Antibody mutations at the interface with Colletotrichum ATG5

The target is the Colletotrichum autophagy protein ATG5 UblA domain-containing protein: MDSIPQTLWDAKVPLHITHPSHPNTPLITSLPRFSYLALLVPRCSAFFRSQVSAFHHEELLLRNLPLGLLVDLYQPSLPWRLTVSDGDSWDISDTFLNCVKEVS

The starting antibody Fv, with heavy (HC) and light (LC) chains each numbered sequentially: VH: QVQLQESGPGLVKPSETLSLTCTVSGFSFSSSLWSWIRQPPGKGLEWIGYIFYKSLTNFHSPLKSRVTISVDTSKNQFSLKLSSVTAADTAVYYCAKADLDSESSEYGGPNFDYWGQGTLVTVSS VL: DIQMTQSPSSLSASVGDRVTITCRASENIYNNLAWYQQKQGKAPKLLLYAADKLEDGVPSRFSGSGSGTDYTLTISSLQPEDFATYFCQHSYSIPWTFGQGTKLEIK

Co-folded model of the target and the binder:
Amino acid sequence: MDSIPQTLWDAKVPLHITHPSHPNTPLITSLPRFSYLALLVPRCSAFFRSQVSAFHHEELLLRNLPLGLLVDLYQPSLPWRLTVSDGDSWDISDTFLNCVKEVS
Amino acid sequence: QVQLQESGPGLVKPSETLSLTCTVSGFSFSSSLWSWIRQPPGKGLEWIGYIFYKSLTNFHSPLKSRVTISVDTSKNQFSLKLSSVTAADTAVYYCAKADLDSESSEYGGPNFDYWGQGTLVTVSS
Amino acid sequence: DIQMTQSPSSLSASVGDRVTITCRASENIYNNLAWYQQKQGKAPKLLLYAADKLEDGVPSRFSGSGSGTDYTLTISSLQPEDFATYFCQHSYSIPWTFGQGTKLEIK
Repeated sequence: MDSIPQTLWDAKVPLHITHPSHPNTPLITSLPRFSYLALLVPRCSAFFRSQVSAFHHEELLLRNLPLGLLVDLYQPSLPWRLTVSDGDSWDISDTFLNCVKEVS
Repeated sequence: QVQLQESGPGLVKPSETLSLTCTVSGFSFSSSLWSWIRQPPGKGLEWIGYIFYKSLTNFHSPLKSRVTISVDTSKNQFSLKLSSVTAADTAVYYCAKADLDSESSEYGGPNFDYWGQGTLVTVSS
Repeated sequence: DIQMTQSPSSLSASVGDRVTITCRASENIYNNLAWYQQKQGKAPKLLLYAADKLEDGVPSRFSGSGSGTDYTLTISSLQPEDFATYFCQHSYSIPWTFGQGTKLEIK
């Protein structure tokens, strides 16, 4: 492990968050892999001046799972470009078992 | 503790490319936003642009066609290239880090909490 | 682009005075505003963020207020080390811009 300090520094996930109604005001932040996107809801709601309730990777509604697990499941390019939406619409995201079904 | 230090030539000829490097110690590029900001002598600060996590860049619109910001993570460095310089590009150039920690950035956009000492670049024949 | 306009451009004051510097944004920036202090020949130093939040290590005589487009930096009792140039900066929409600065001088 010839870059141990660098690997420890990279434990956080860099996030680039946008709201469709505010295209020029990205919220740029990072969170540890153990954190949850839901913790950003109050901050996103204040920043975007709306009632943010959900995060999307492309067209996919993300479940409230540990951020590191979401990163490992979707393997996005970093920084992870997320879009928020207002109101509800928590879709039941795939569980680990459902992801195994799709591999076939 | 975070430290930033600019390096590069102090004199650049008109029409050539200004090239500066910022060496960062005490922090990782993966969780921060890194920026170049300049100040013409006796004048105010002008944000040039940033790079977020080695790849996502944004620039001040008037400079966009002439500016490149890049990262070398193996050297803990990020760089500025500004092409086709004129006397108007004479300034003190600063590198800076914006705080992206969720505890300190709860209220929106980034704040430049660490700055290099600055380096004067003069554009002259 | 959001333009930031500071006033006054320069100000003379004595030690112990209460000093107020204003910053106006061309559109609402929803408190996404920072204040910086720059002493001659030095890099800027962050004083306040989010319009009214004090950066760690900054003396409590510095305070910020305002909302919408109008923001204010106040120094409640000016000290000799406070003579510097002060800049506001918004971080709401791209591009991020600075005010032109306010130079605070001893008189």

All structures and effects described here are model predictions, and none has been tested by experiment.

What does HC L100F, in CDR-H3, do in the first round? Predicted binding is essentially unchanged, so the starting design remains the baseline. Phenylalanine lies against target I28 and T29 just as leucine does, so the larger ring finds no new partner. Elsewhere, LC N32 loses target F47 and LC W96 loses target I28.

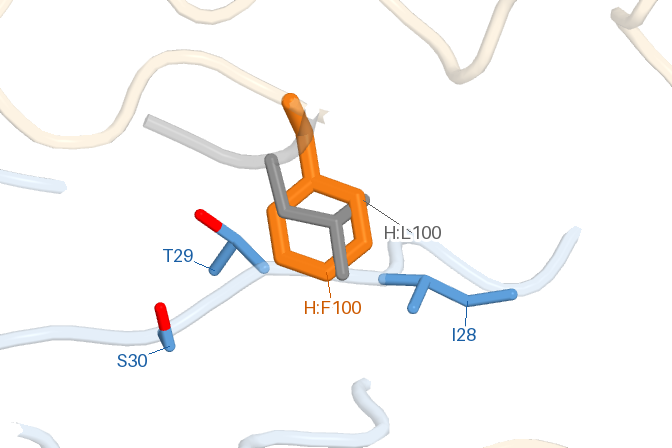
HC L100F beside target I28, T29 and S30, with the old side chain gray, the new one orange and target residues blue. Each close-up shows one of several predicted models, with close polar atoms joined by dashes; the description keeps to bonds found in a majority of the models.

How do LC Y92F and LC W96F fare together in CDR-L3? The pair is computed to be unfavorable and is dropped. Without its hydroxyl, LC residue 92 keeps target T25 but loses F47, as does LC N32. The smaller ring at LC 96 no longer reaches target I28. Either loss could contribute, and a new hydrogen bond from HC S55 to the target L78 backbone does not appear to compensate.

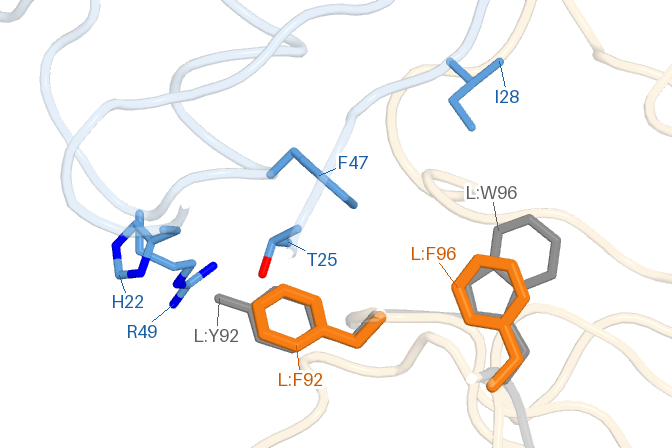
LC Y92F and W96F with target H22, T25, I28, F47 and R49.

What follows from HC S30P in CDR-H1 with HC G108D in CDR-H3? The modelled interface is about as good as before, and the baseline stays. Proline gives up only a glancing contact with target P14. HC residue 108 hydrogen-bonds to target R43 through its backbone, which aspartate can do as well as glycine.

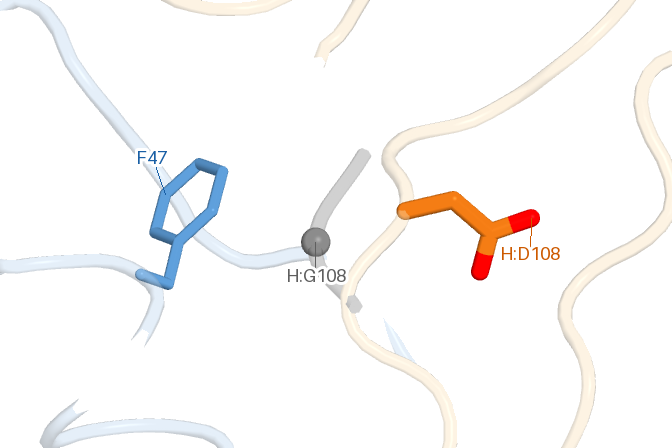
HC G108D near target F47.

Does shortening a CDR-H3 acid, HC E106D, matter? The predicted effect is negligible, and the mutation is not kept. Glutamate grazes target R43 and aspartate grazes A46, so neither is firmly engaged. HC D101 gains a salt bridge with target K12, without evident benefit.

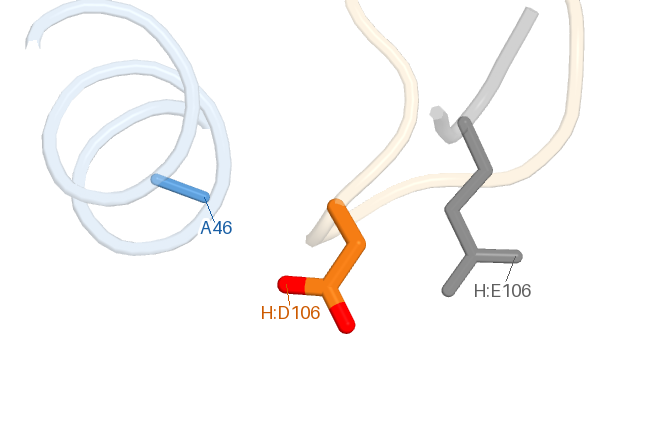
HC E106D near target A46, with the old binder laid onto the new pose.

What happens with HC G26I in CDR-H1 and LC Y30Q in CDR-L1? This design is predicted to bind more tightly and becomes the baseline. HC residue 26 has no lasting target contact before or after, while glutamine rests against target R49 as tyrosine did. The differences lie elsewhere: HC S55 hydrogen-bonds to the target L78 backbone, HC D101 pairs with target K12, and LC N28 meets target R49, although LC W96 loses target I28. The loops may settle differently, but neither mutation can be credited alone.

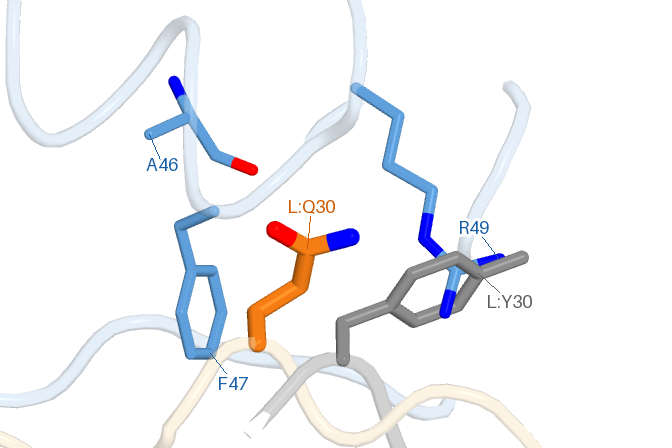
LC Y30Q with target A46, F47 and R49.

What is the effect of HC G109K in CDR-H3? It brings a large predicted loss and is discarded. Glycine only brushes target R43, whereas lysine puts a positive charge close to that arginine, so repulsion is the likely cause. HC F52 also loses its contact with target L15.

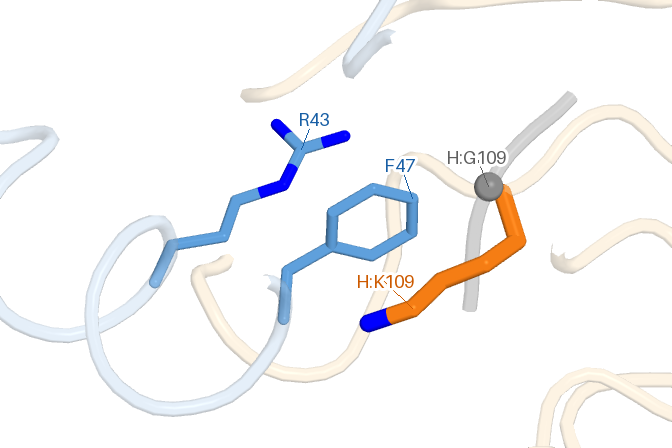
HC G109K with target R43 and F47.

How does CDR-H2 respond to HC S55L with HC L56F? The modelled interface deteriorates sharply, so the baseline stands. Leucine cannot make the serine's hydrogen bond to the target L78 backbone and finds no replacement contact. Phenylalanine meets the same target residues as the leucine it replaces: H16, P79 and R81. The lost bond or the added bulk might be responsible, but this round cannot separate them.

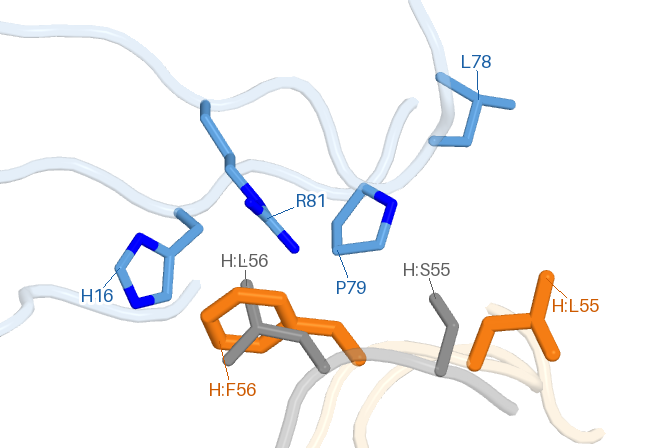
HC S55L and L56F with target H16, L78, P79 and R81.

What about HC S102Q and HC E103S in CDR-H3? Predicted binding hardly moves, and neither is retained. HC residue 102 trades faint contacts with target S30 and L31 for faint ones with T29 and R43, while HC residue 103 has no steady partner in either form. Both seem peripheral in this baseline. LC N28 slips from target R49 at no apparent cost.

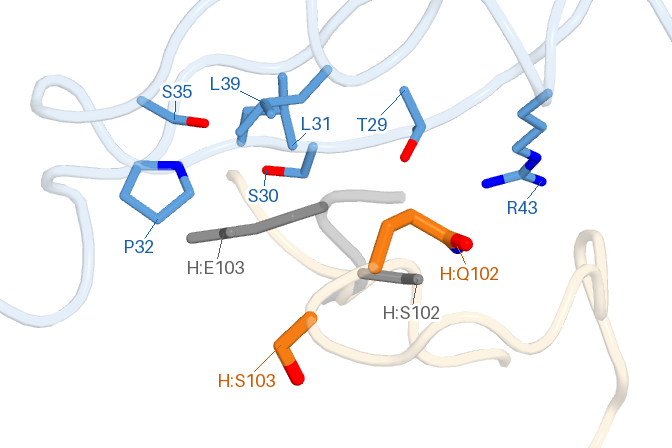
HC S102Q and E103S with target T29, S30, L31, P32, S35, L39 and R43.

Where does combining LC Y92F with LC I94D lead? It is predicted to impair binding severely and is set aside. In this baseline, LC Y92 both packs against target F47 and hydrogen-bonds to its backbone, and phenylalanine does neither. Aspartate keeps the isoleucine's backbone bond to target N24 and its contact with P26, but places a charge against that nonpolar ring, which may add a penalty. Contacts with target L15, R49 and R81 are lost elsewhere.

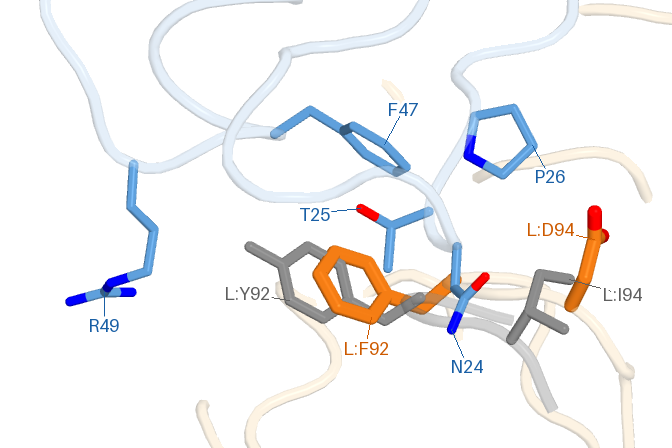
LC Y92F and I94D with target N24, T25, P26, F47 and R49.

What does HC S55D do on its own? The computed outcome is neutral, leaving the baseline in place. Aspartate loses the hydrogen bond to target L78 and only skims L78 and P79. That bond therefore looks dispensable, which suggests that the earlier S55L and L56F result owes more to bulk or hydrophobicity at one of those positions.

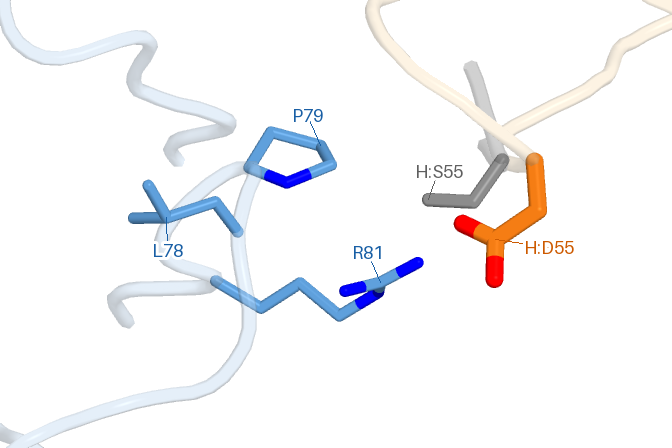
HC S55D with target L78, P79 and R81.

How do HC F52Y in CDR-H2 and HC L100H in CDR-H3 compare with the baseline? They are predicted to bind about equally well and are not adopted. Tyrosine keeps the packing on target P14, I28 and P79, and trades packing on L15 for hydrogen bonds to the L15 and T29 backbone. Histidine touches target I28 and S30 as well as T29. Burying polar groups costs them their bonds to water, which may cancel these additions.

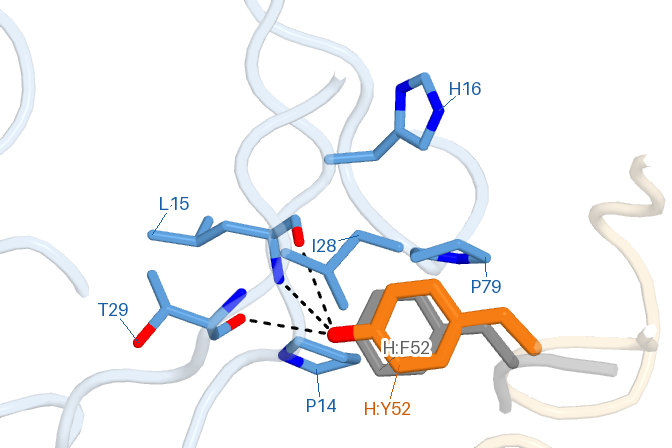
HC F52Y with target P14, L15, H16, I28, T29 and P79.

What comes of HC S31L in CDR-H1? There is no clear predicted gain or loss, so serine stays. Leucine keeps the contact with target K12 and extends to P14. Meanwhile, HC D101 exchanges its salt bridge with K12 for a backbone hydrogen bond, possibly offsetting the extra packing.

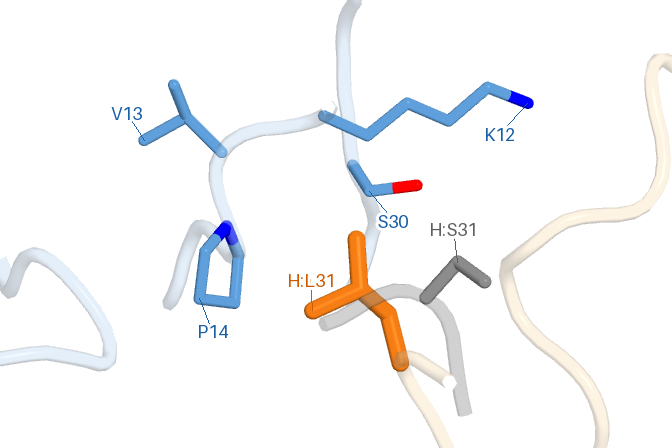
HC S31L with target K12, V13, P14 and S30.

What results from HC S104G in CDR-H3 with LC Y92D? The design is predicted to bind far more weakly and is not carried forward. HC residue 104 has no stable contact either way, though glycine could loosen the loop. Aspartate forms a salt bridge with target R49 but surrenders the tyrosine's packing on T25 and F47 and its bond to the F47 backbone. Heavy-chain contacts with target L15, I28 and L78 also disappear. The charge pair seems a poor substitute for the ring.

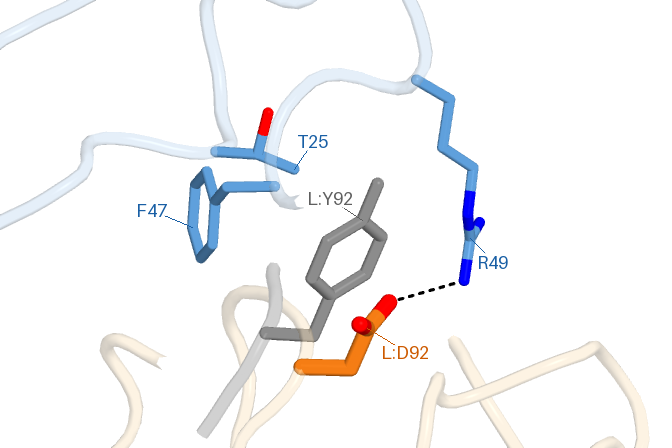
LC Y92D with target T25, F47 and R49.

How does HC G109Q behave? The modelled interface improves, making this the new baseline. Where glycine merely grazed target R43, glutamine hydrogen-bonds to the backbone of target P26 and I28 and packs against L27 and F47. The site evidently has room for a long side chain. A neutral amide can satisfy those backbone groups without the repulsion that probably hurt lysine.

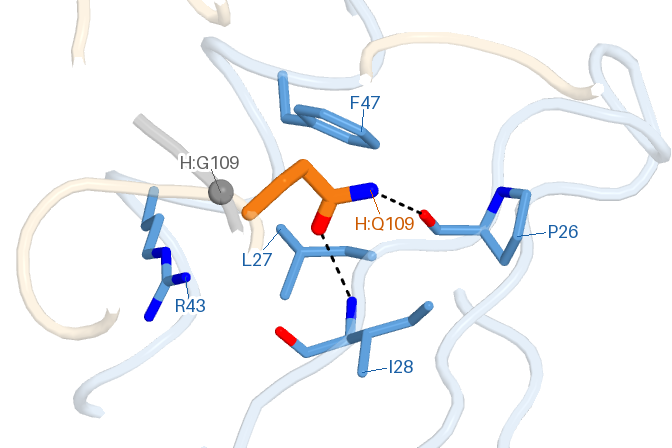
HC G109Q with target P26, L27, I28, R43 and F47.

What do HC G108T and, in CDR-L1, LC N28K bring? Together they are computed to be favorable, and both are kept. Their own contacts do not explain this: threonine retains the backbone bond to target R43, and lysine, like asparagine, scarcely reaches target R49. Nearby, HC S105 gains a backbone bond to target T29, and HC E106 takes over the target K12 salt bridge from HC D101, which now bonds to K12 through its backbone. Threonine may steady CDR-H3, but its effect is not isolated.

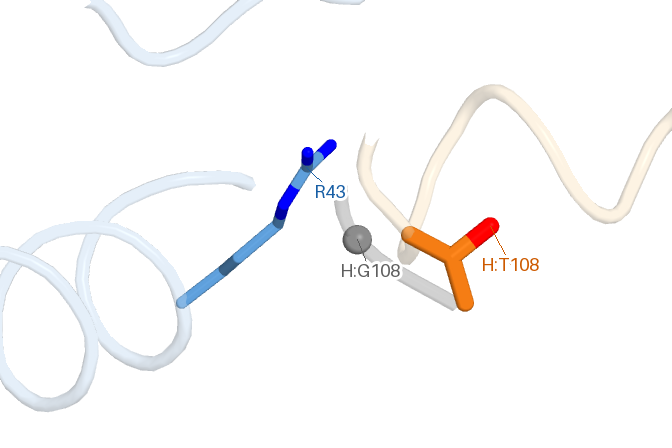
HC G108T beside target R43.

The best design carries HC G26I, G108T and G109Q with LC N28K and Y30Q. It has a confidently modelled interface and is predicted to bind much more tightly than the starting antibody: VH: QVQLQESGPGLVKPSETLSLTCTVSIFSFSSSLWSWIRQPPGKGLEWIGYIFYKSLTNFHSPLKSRVTISVDTSKNQFSLKLSSVTAADTAVYYCAKADLDSESSEYTQPNFDYWGQGTLVTVSS VL: DIQMTQSPSSLSASVGDRVTITCRASEKIQNNLAWYQQKQGKAPKLLLYAADKLEDGVPSRFSGSGSGTDYTLTISSLQPEDFATYFCQHSYSIPWTFGQGTKLEIK

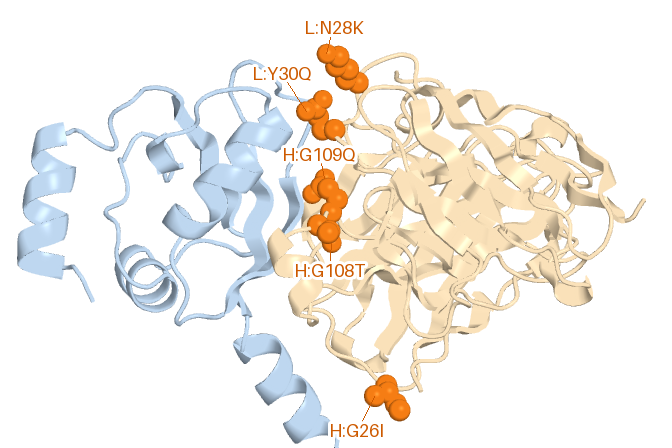
The final complex, with the target pale blue, the binder pale orange and side chains that differ from the start as orange spheres.

For this target, the predictions favor aromatic and aliphatic cover over I28, P14 and P79, supplied by HC L33, Y50, F52, Y53, L56 and L100. They favor a neutral amide at HC 109, reaching the target backbone at P26 and I28, and CDR-H3 bonds to target K12, T29 and R43, many made through the backbone. On the light chain, they favor tyrosine at 92 against target T25 and F47, and isoleucine at 94 against P26. Every design replacing LC Y92 fares worse, although each carries a second mutation.

The predictions argue against a positive charge at HC 109 beside target R43, enlarging HC 55 and 56 together, and trading light-chain packing for acidic side chains. Extra contacts alone, as at HC 31, 52 and 100, bring no clear predicted gain.